Mutating a minibinder against a Natrinema DUF7344 domain

The binder covered a mostly helical surface of the DUF7344 domain-containing protein from Natrinema sp. CBA1119, where hydrophobic side chains from near both ends of the chain lay alongside charged ones. Nothing was assayed: every structure and every effect on binding came from a model.

Target sequence: MTNTECGRAFPMSLEDVFQAVSNSRRRRVILSVDRVENGVDANQLSIEIASRENAIDPSKMTGEQRSRVYVNLVQDHLITLDELNVARYDPRSKLVKATDTTAPLARLIREVTADCYTPVEDAGE

Starting binder, 92 residues: SEAEEFYRKAMKDVLVNAIIMNELEDKAEKKGKLTEEMKELVDEANELAKKLVKIMDEHIDDPDNPEANKELKKLMKKFKKVLKEFKKLAKQ

A model of the two together, with the target as the first chain:
Amino acid sequence: MTNTECGRAFPMSLEDVFQAVSNSRRRRVILSVDRVENGVDANQLSIEIASRENAIDPSKMTGEQRSRVYVNLVQDHLITLDELNVARYDPRSKLVKATDTTAPLARLIREVTADCYTPVEDAGE
Amino acid sequence: SEAEEFYRKAMKDVLVNAIIMNELEDKAEKKGKLTEEMKELVDEANELAKKLVKIMDEHIDDPDNPEANKELKKLMKKFKKVLKEFKKLAKQ
Repeated sequence: MTNTECGRAFPMSLEDVFQAVSNSRRRRVILSVDRVENGVDANQLSIEIASRENAIDPSKMTGEQRSRVYVNLVQDHLITLDELNVARYDPRSKLVKATDTTAPLARLIREVTADCYTPVEDAGE
Repeated sequence: SEAEEFYRKAMKDVLVNAIIMNELEDKAEKKGKLTEEMKELVDEANELAKKLVKIMDEHIDDPDNPEANKELKKLMKKFKKVLKEFKKLAKQ
């Protein structure tokens, strides 16, 4: 087996990879979409992101808090990730699905965030 | 090869450290601790990262290029120095 040339094993340019992972909401989308087989609804993504950013339970979140994230996702980040072929976004169904690049990028993000922050508590329930 | 391994590691280092910096910047901002000095370091690191990824993209099929590799090593050293300074300030 011959080695592939550097960068050709990546389905996208390094500049595109940098763009994809250099925003916290885009990183969260990549992680969430990687965890499911059949896609994640954009509204569900907005709830997850807003909950994490505001450190509040989804059940206590206001519609305004969620709506601001939703608009930003559907007008910016989901379009960007789709153009980069990092996550496929269907604006009609509002589903966001993984592509071939989702898993490698999600792995990169997980490795980096484990080094940067180590959550102390995971009850395993 | 050695040249391909260096290239691969450089690519990973740039991306990993850019993500770490972005996470630390966001955390500092949410705490109201993001200073002008920290913002300047972020700007410098981003400019260095853009230069690094551009050079790597331009020479992706020629990883043994000695001029490109010399510049990559120089810029990577500067990039890591800027990140080290940023991380120091972020821990205050």

Each variant carried one mutation and was compared with the current lead, initially the starting binder.

Against the current lead, Asp57 to Lys in helix 2 was predicted to leave a much poorer binder. The aspartate had touched target Leu14 and hydrogen-bonded to the backbone of Leu14 and Glu15, despite the nearby negative charge of Glu15. Lysine cannot accept such bonds, and the variant could not be placed on the target with confidence.

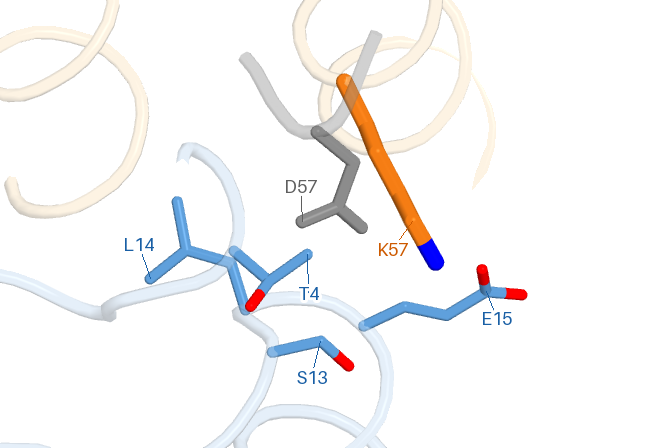
Binder Asp57 to Lys by target Ser13, Leu14 and Glu15, with the old side chain gray, the new one orange and target residues blue. Dashes in these pictures mark polar contacts in a single prediction; some don't hold up in repeat predictions, and the text doesn't count them.

For Asp57 to Thr, predicted binding deteriorated. Again no reliable pose emerged. A short, neutral hydroxyl side chain was apparently no substitute for the carboxylate against the target's backbone.

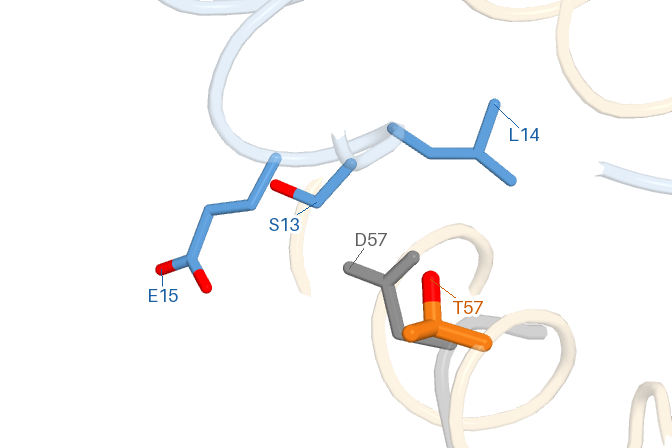
Binder Asp57 to Thr, laid onto the earlier design's pose, by target Ser13, Leu14 and Glu15.

The predicted verdict on Asn22 to Ser, in helix 1, was beneficial. Both side chains hydrogen-bonded to target Arg27, but the binder sat differently with serine. The smaller residue may have allowed a better fit while keeping that bond. This variant became the current lead.

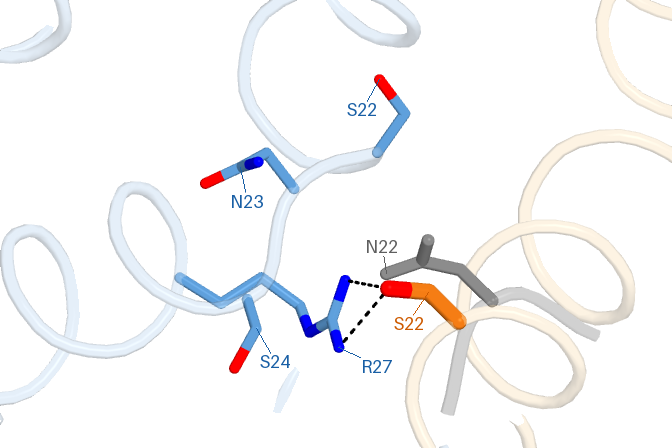
Binder Asn22 to Ser by target Ser22, Asn23, Ser24 and Arg27.

Given Asp13 to Arg in helix 1, the model expected diminished binding. Neither residue held a steady contact with the target, so the contacts did not explain the cost of reversing this charge.

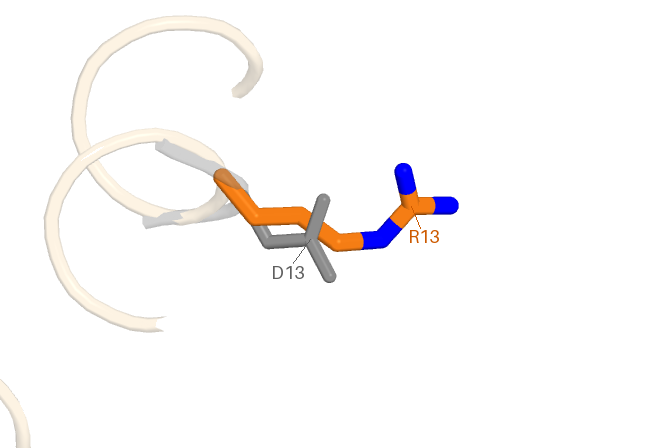
Binder Asp13 to Arg, with no target residue near enough to draw.

With Ile20 to Ala, the variant was expected to fall short of the current lead. Isoleucine had packed from helix 1 against target Val112, whereas alanine only grazed Cys116, and the pose moved. The site seemed to need more hydrophobic bulk than a methyl group.

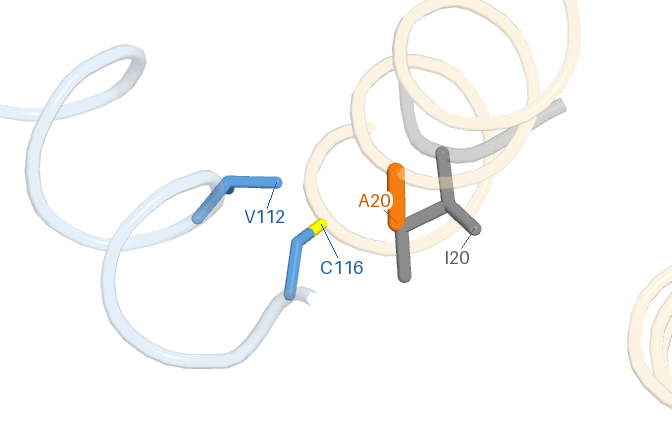
Binder Ile20 to Ala by target Val112 and Cys116.

Ser22 to Tyr was predicted to make a far poorer binder. The ring lay against target Phe18 and Ser22, but the hydrogen bond to Arg27 was gone. Binder Glu23, Lys50 and Asp57 also lost packing against target Arg27, Phe18 and Ser13, respectively, suggesting that the bulky ring disturbed the wider fit.

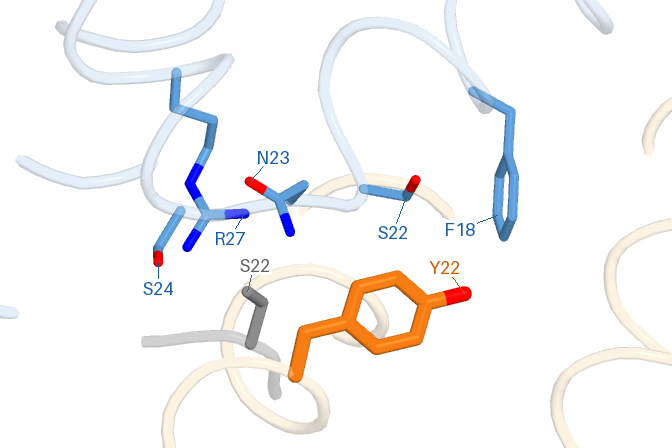
Binder Ser22 to Tyr by target Phe18, Ser22 and Arg27.

With Asp57 to Glu, modelled binding deteriorated sharply. Glutamate kept the charge, the packing against target Ser13 and Leu14, and the bond to the Leu14 backbone, but lost the bond to the Glu15 backbone. A new contact between binder Leu15 and target Leu108 did not compensate. Target Leu14 and Glu15 begin a helix, where backbone NH groups lack partners, and aspartate probably had just the reach to cap them.

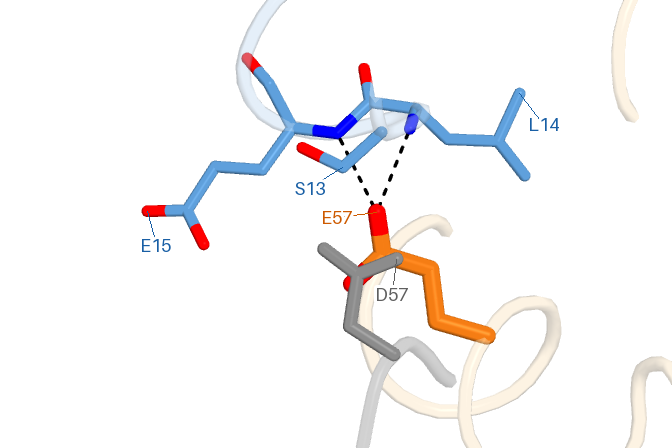
Binder Asp57 to Glu by target Ser13, Leu14 and Glu15.

Leu15 to Gln, in helix 1, was computed to be strongly detrimental. Leucine had rested on target Leu14, Val17 and Phe18, and with glutamine the model found no convincing pose. A polar amide was probably costly to bury in so oily a patch.

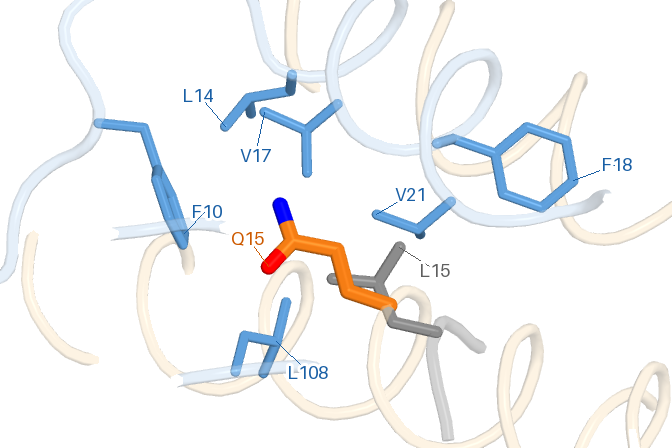
Binder Leu15 to Gln by target Leu14, Val17, Phe18 and Leu108.

For Met11 to Leu, also in helix 1, the expectation was diminished binding. Methionine had packed against target Leu14, which leucine only brushed. The longer, more flexible side chain likely reached it more easily.

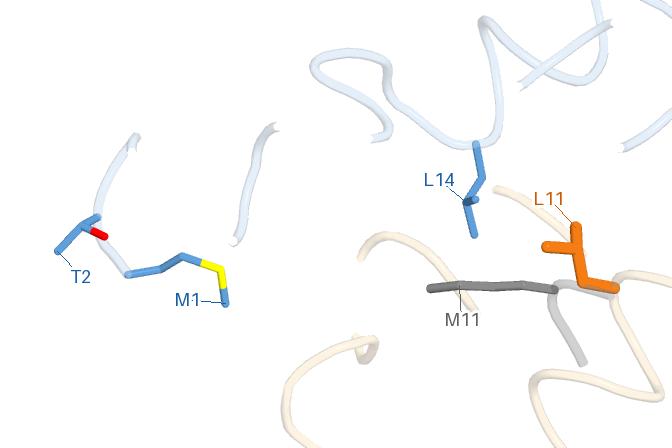
Binder Met11 to Leu by target Met1, Thr2 and Leu14.

The Glu23 to Asn variant was expected to trail the current lead. From helix 1, glutamate had formed salt bridges with target Arg27 and Arg28 and packed against Arg27 and Thr113. The shorter, neutral asparagine made only glancing contact with Arg27 and Tyr117. In the altered pose, binder Lys12 paired with target Glu111 and Asp115, and binder Leu15 reached Leu108. These gains apparently did not repay the lost salt bridges and the packing lost on target Val17, Phe18 and Val21.

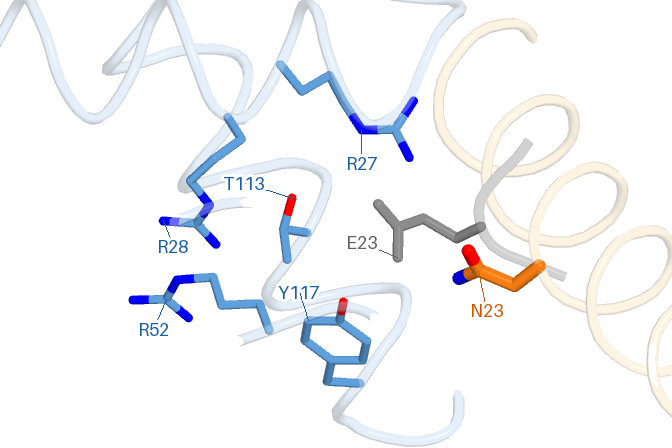
Binder Glu23 to Asn by target Arg27, Arg28, Thr113 and Tyr117.

Lys27 to Val, in helix 1, was predicted to leave a much poorer binder. Neither residue touched the target steadily, although binder Lys30 lost its contact with target Glu53. Valine's low helix propensity may have unsettled this stretch, but the contacts alone did not account for so large a drop.

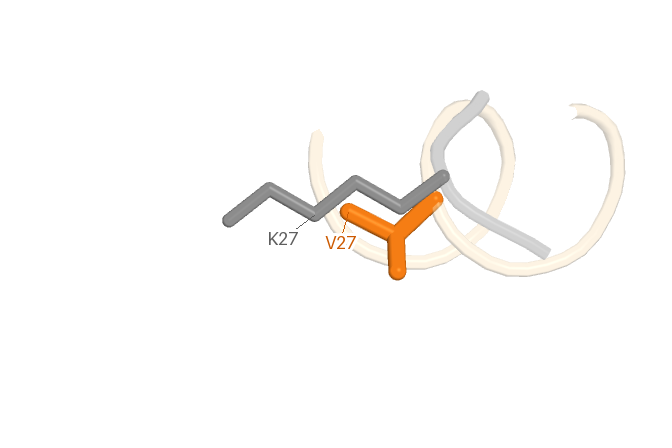
Binder Lys27 to Val, with the old binder laid onto the new pose and no target residue near enough to draw.

For Leu72 to Ile, in helix 3, predicted binding improved greatly. Neither side chain made steady contact with the target, so the interface gave no explanation; a change in the binder's own packing was one possibility. This variant became the current lead, carrying Ser22 and Ile72.

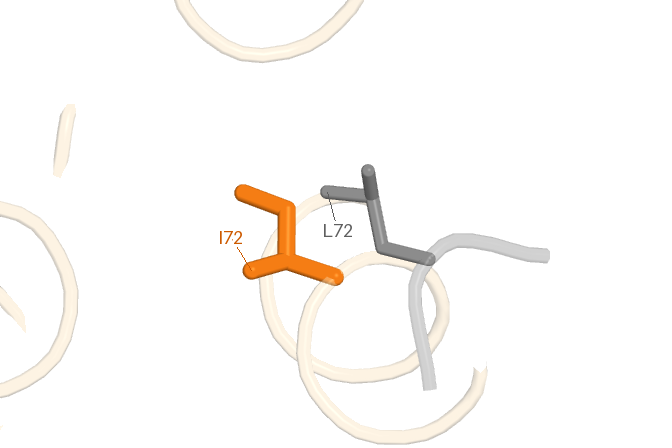
Binder Leu72 to Ile, with no target residue near enough to draw.

The predicted verdict on Ser22 to Ala was strongly detrimental. In the current lead, serine hydrogen-bonded to both target Arg27 and the backbone of target Ser22. Without the hydroxyl, no trustworthy pose was found. Taken with asparagine and tyrosine, this suggested that the position needed to be both small and able to hydrogen-bond.

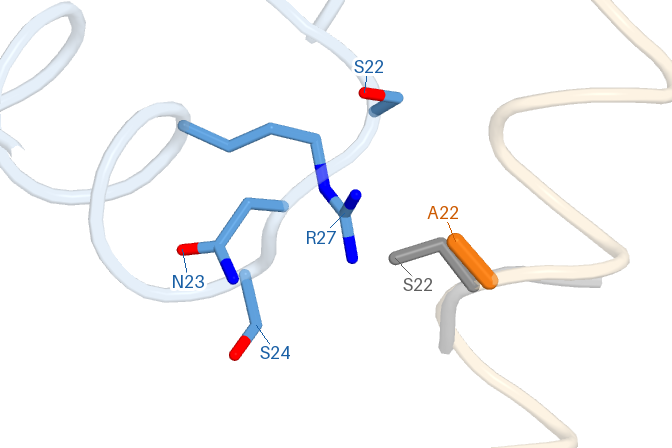
Binder Ser22 to Ala by target Ser22, Asn23, Ser24 and Arg27.

Given Lys54 to Tyr in helix 2, the model expected greatly diminished binding. Both residues merely skimmed target Glu15, yet binder Ser22 lost its bond to the target backbone, and binder Asp26 and Met56 lost contact with target Ser24 and Leu14. Lysine's charge may have helped near Glu15, though the local contacts did not explain these wider losses.

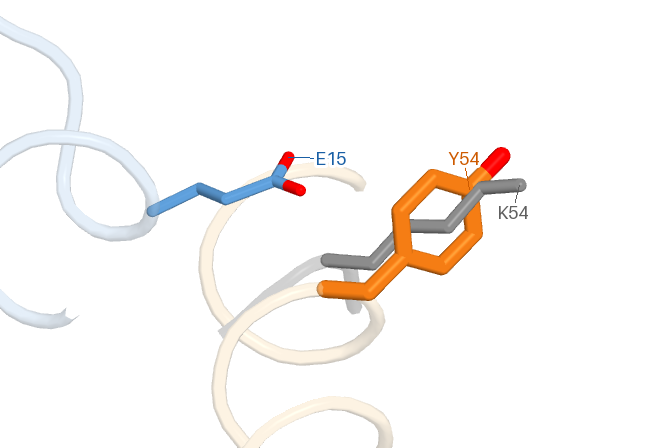
Binder Lys54 to Tyr by target Glu15.

With Val53 to Lys, the variant was expected to fall far short of the current lead. Valine had packed from helix 2 against target Leu14 and Glu15, and the lysine variant had no dependable pose. Even with an acid nearby, a long charged side chain seemed ill suited to this packing site.

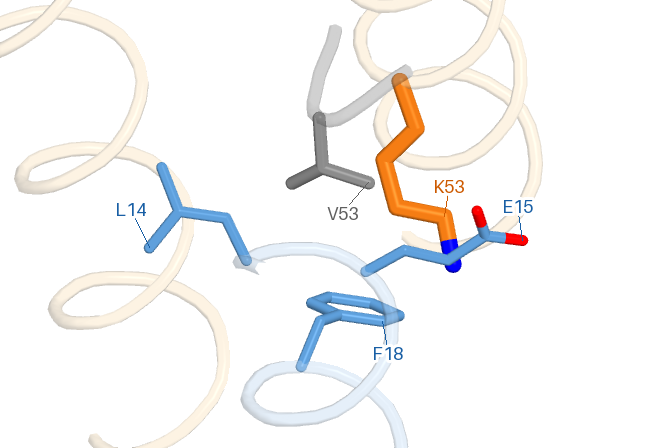
Binder Val53 to Lys by target Leu14, Glu15 and Phe18.

Asp57 to Lys, now on the lead carrying Ser22 and Ile72, was predicted to leave a far poorer binder. Lysine formed a salt bridge with target Glu15, but gave up the backbone hydrogen bonds and the packing on Ser13 and Leu14. The binder shifted, and its Ile19, Ser22 and Asp26 lost contacts with target Leu108, Ser22 and Ser24. Capping the helix appeared to be worth more than matching the charge.

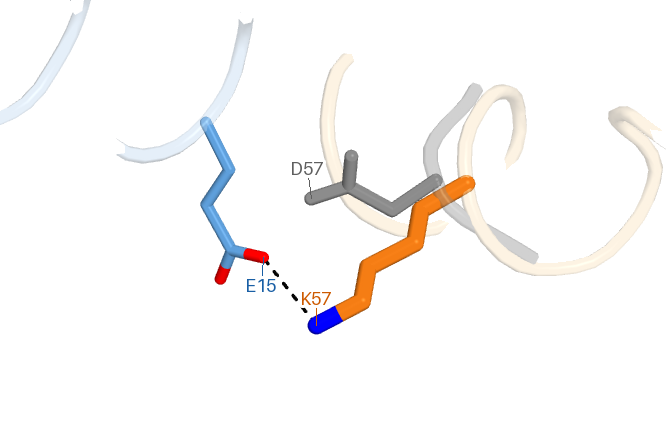
Binder Asp57 to Lys by target Glu15, with the old binder laid onto the new pose.

For Glu23 to Trp, modelled binding deteriorated severely. Glutamate had paired with target Arg27 and touched Thr113, while the tryptophan variant could not be positioned with confidence. Like asparagine, tryptophan removed the negative charge, and its bulk may have added crowding.

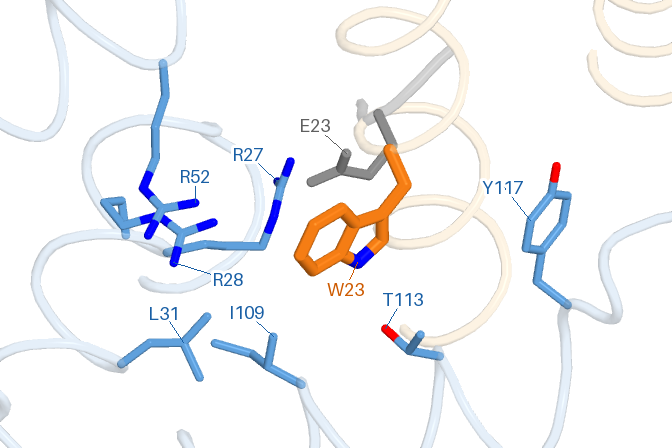
Binder Glu23 to Trp by target Arg27, Arg28, Thr113 and Tyr117.

Lys54 to Pro was computed to be highly detrimental. The slight touch on target Glu15 disappeared. Binder Leu15 gained contact with target Leu14, but binder Ser22, Asp26 and Lys50 lost contacts with target Ser22, Ser24 and Phe18. Proline may have distorted helix 2, though tyrosine's result suggested that losing lysine itself also mattered.

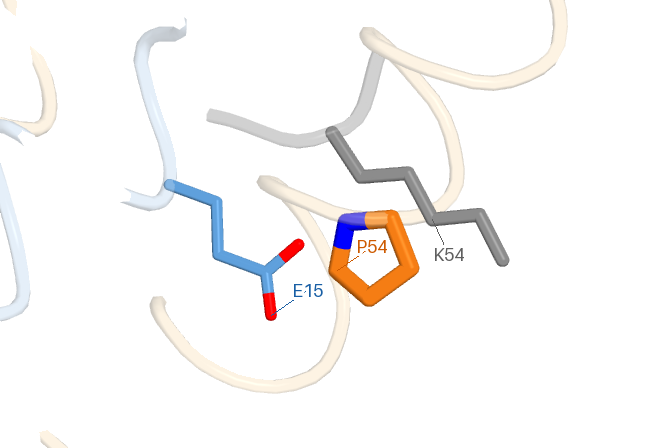
Binder Lys54 to Pro by target Glu15.

Given Leu15 to Ile, the model expected improved binding. Isoleucine kept target Val17 and Phe18, gave up Leu108, and added Phe10 and Leu14, while binder Ile19 lost its contact with target Arg27. Unlike glutamine, it kept the site hydrophobic, and its branching seemed to fit the patch better. This variant became the current lead.

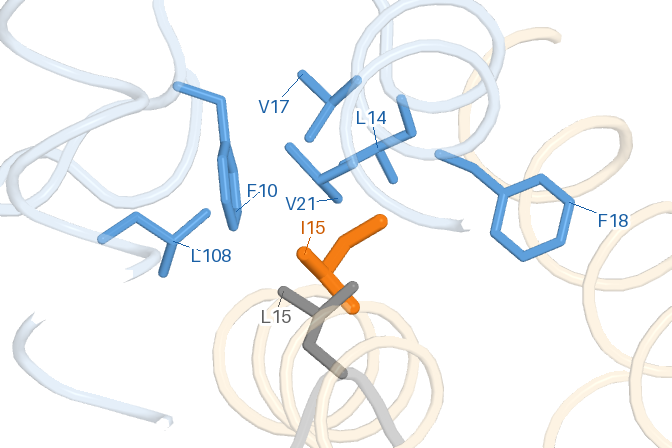
Binder Leu15 to Ile by target Phe10, Leu14, Val17, Phe18 and Leu108.

The best design overall combined Leu15 to Ile, Asn22 to Ser and Leu72 to Ile. It was predicted to bind far better than the starting binder, with a confidently modelled interface.

Final binder: SEAEEFYRKAMKDVIVNAIIMSELEDKAEKKGKLTEEMKELVDEANELAKKLVKIMDEHIDDPDNPEANKEIKKLMKKFKKVLKEFKKLAKQ

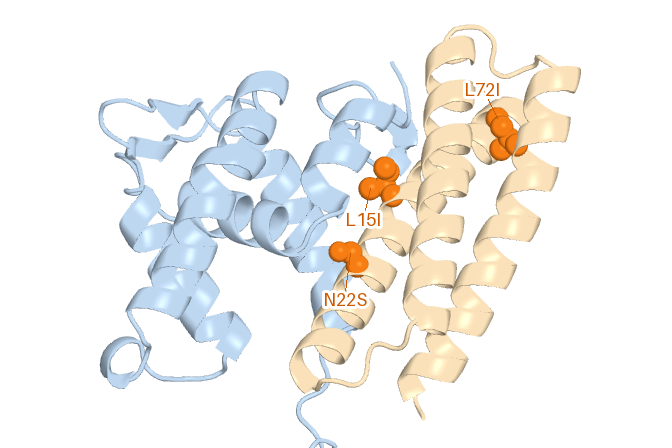
The final complex, with the target pale blue, the binder pale orange and side chains that differ from the start as orange spheres.

The predictions favored a hydrophobic face on helices 1 and 2: binder Ile15 on target Phe10, Leu14, Val17 and Phe18, Met11 and Val53 on Leu14, and Ile20 on Val112 and Cys116. Binder Ile19 also covered target Val21, Leu108 and Val112, but was never varied. Around that face, they favored closely fitted polar groups: a small hydroxyl at binder position 22 for target Arg27 and the Ser22 backbone, glutamate at 23 for Arg27, and aspartate at 57 for the backbone of target Leu14 and Glu15. For less clear reasons, they also preferred Ile72 and keeping Asp13, Lys27 and Lys54 in the binder. They disfavored polar or charged residues at binder positions 15 and 53, shrinking 20, bulky rings at 22 and 23, proline at 54, and trading the backbone bonds of Asp57 for a salt bridge.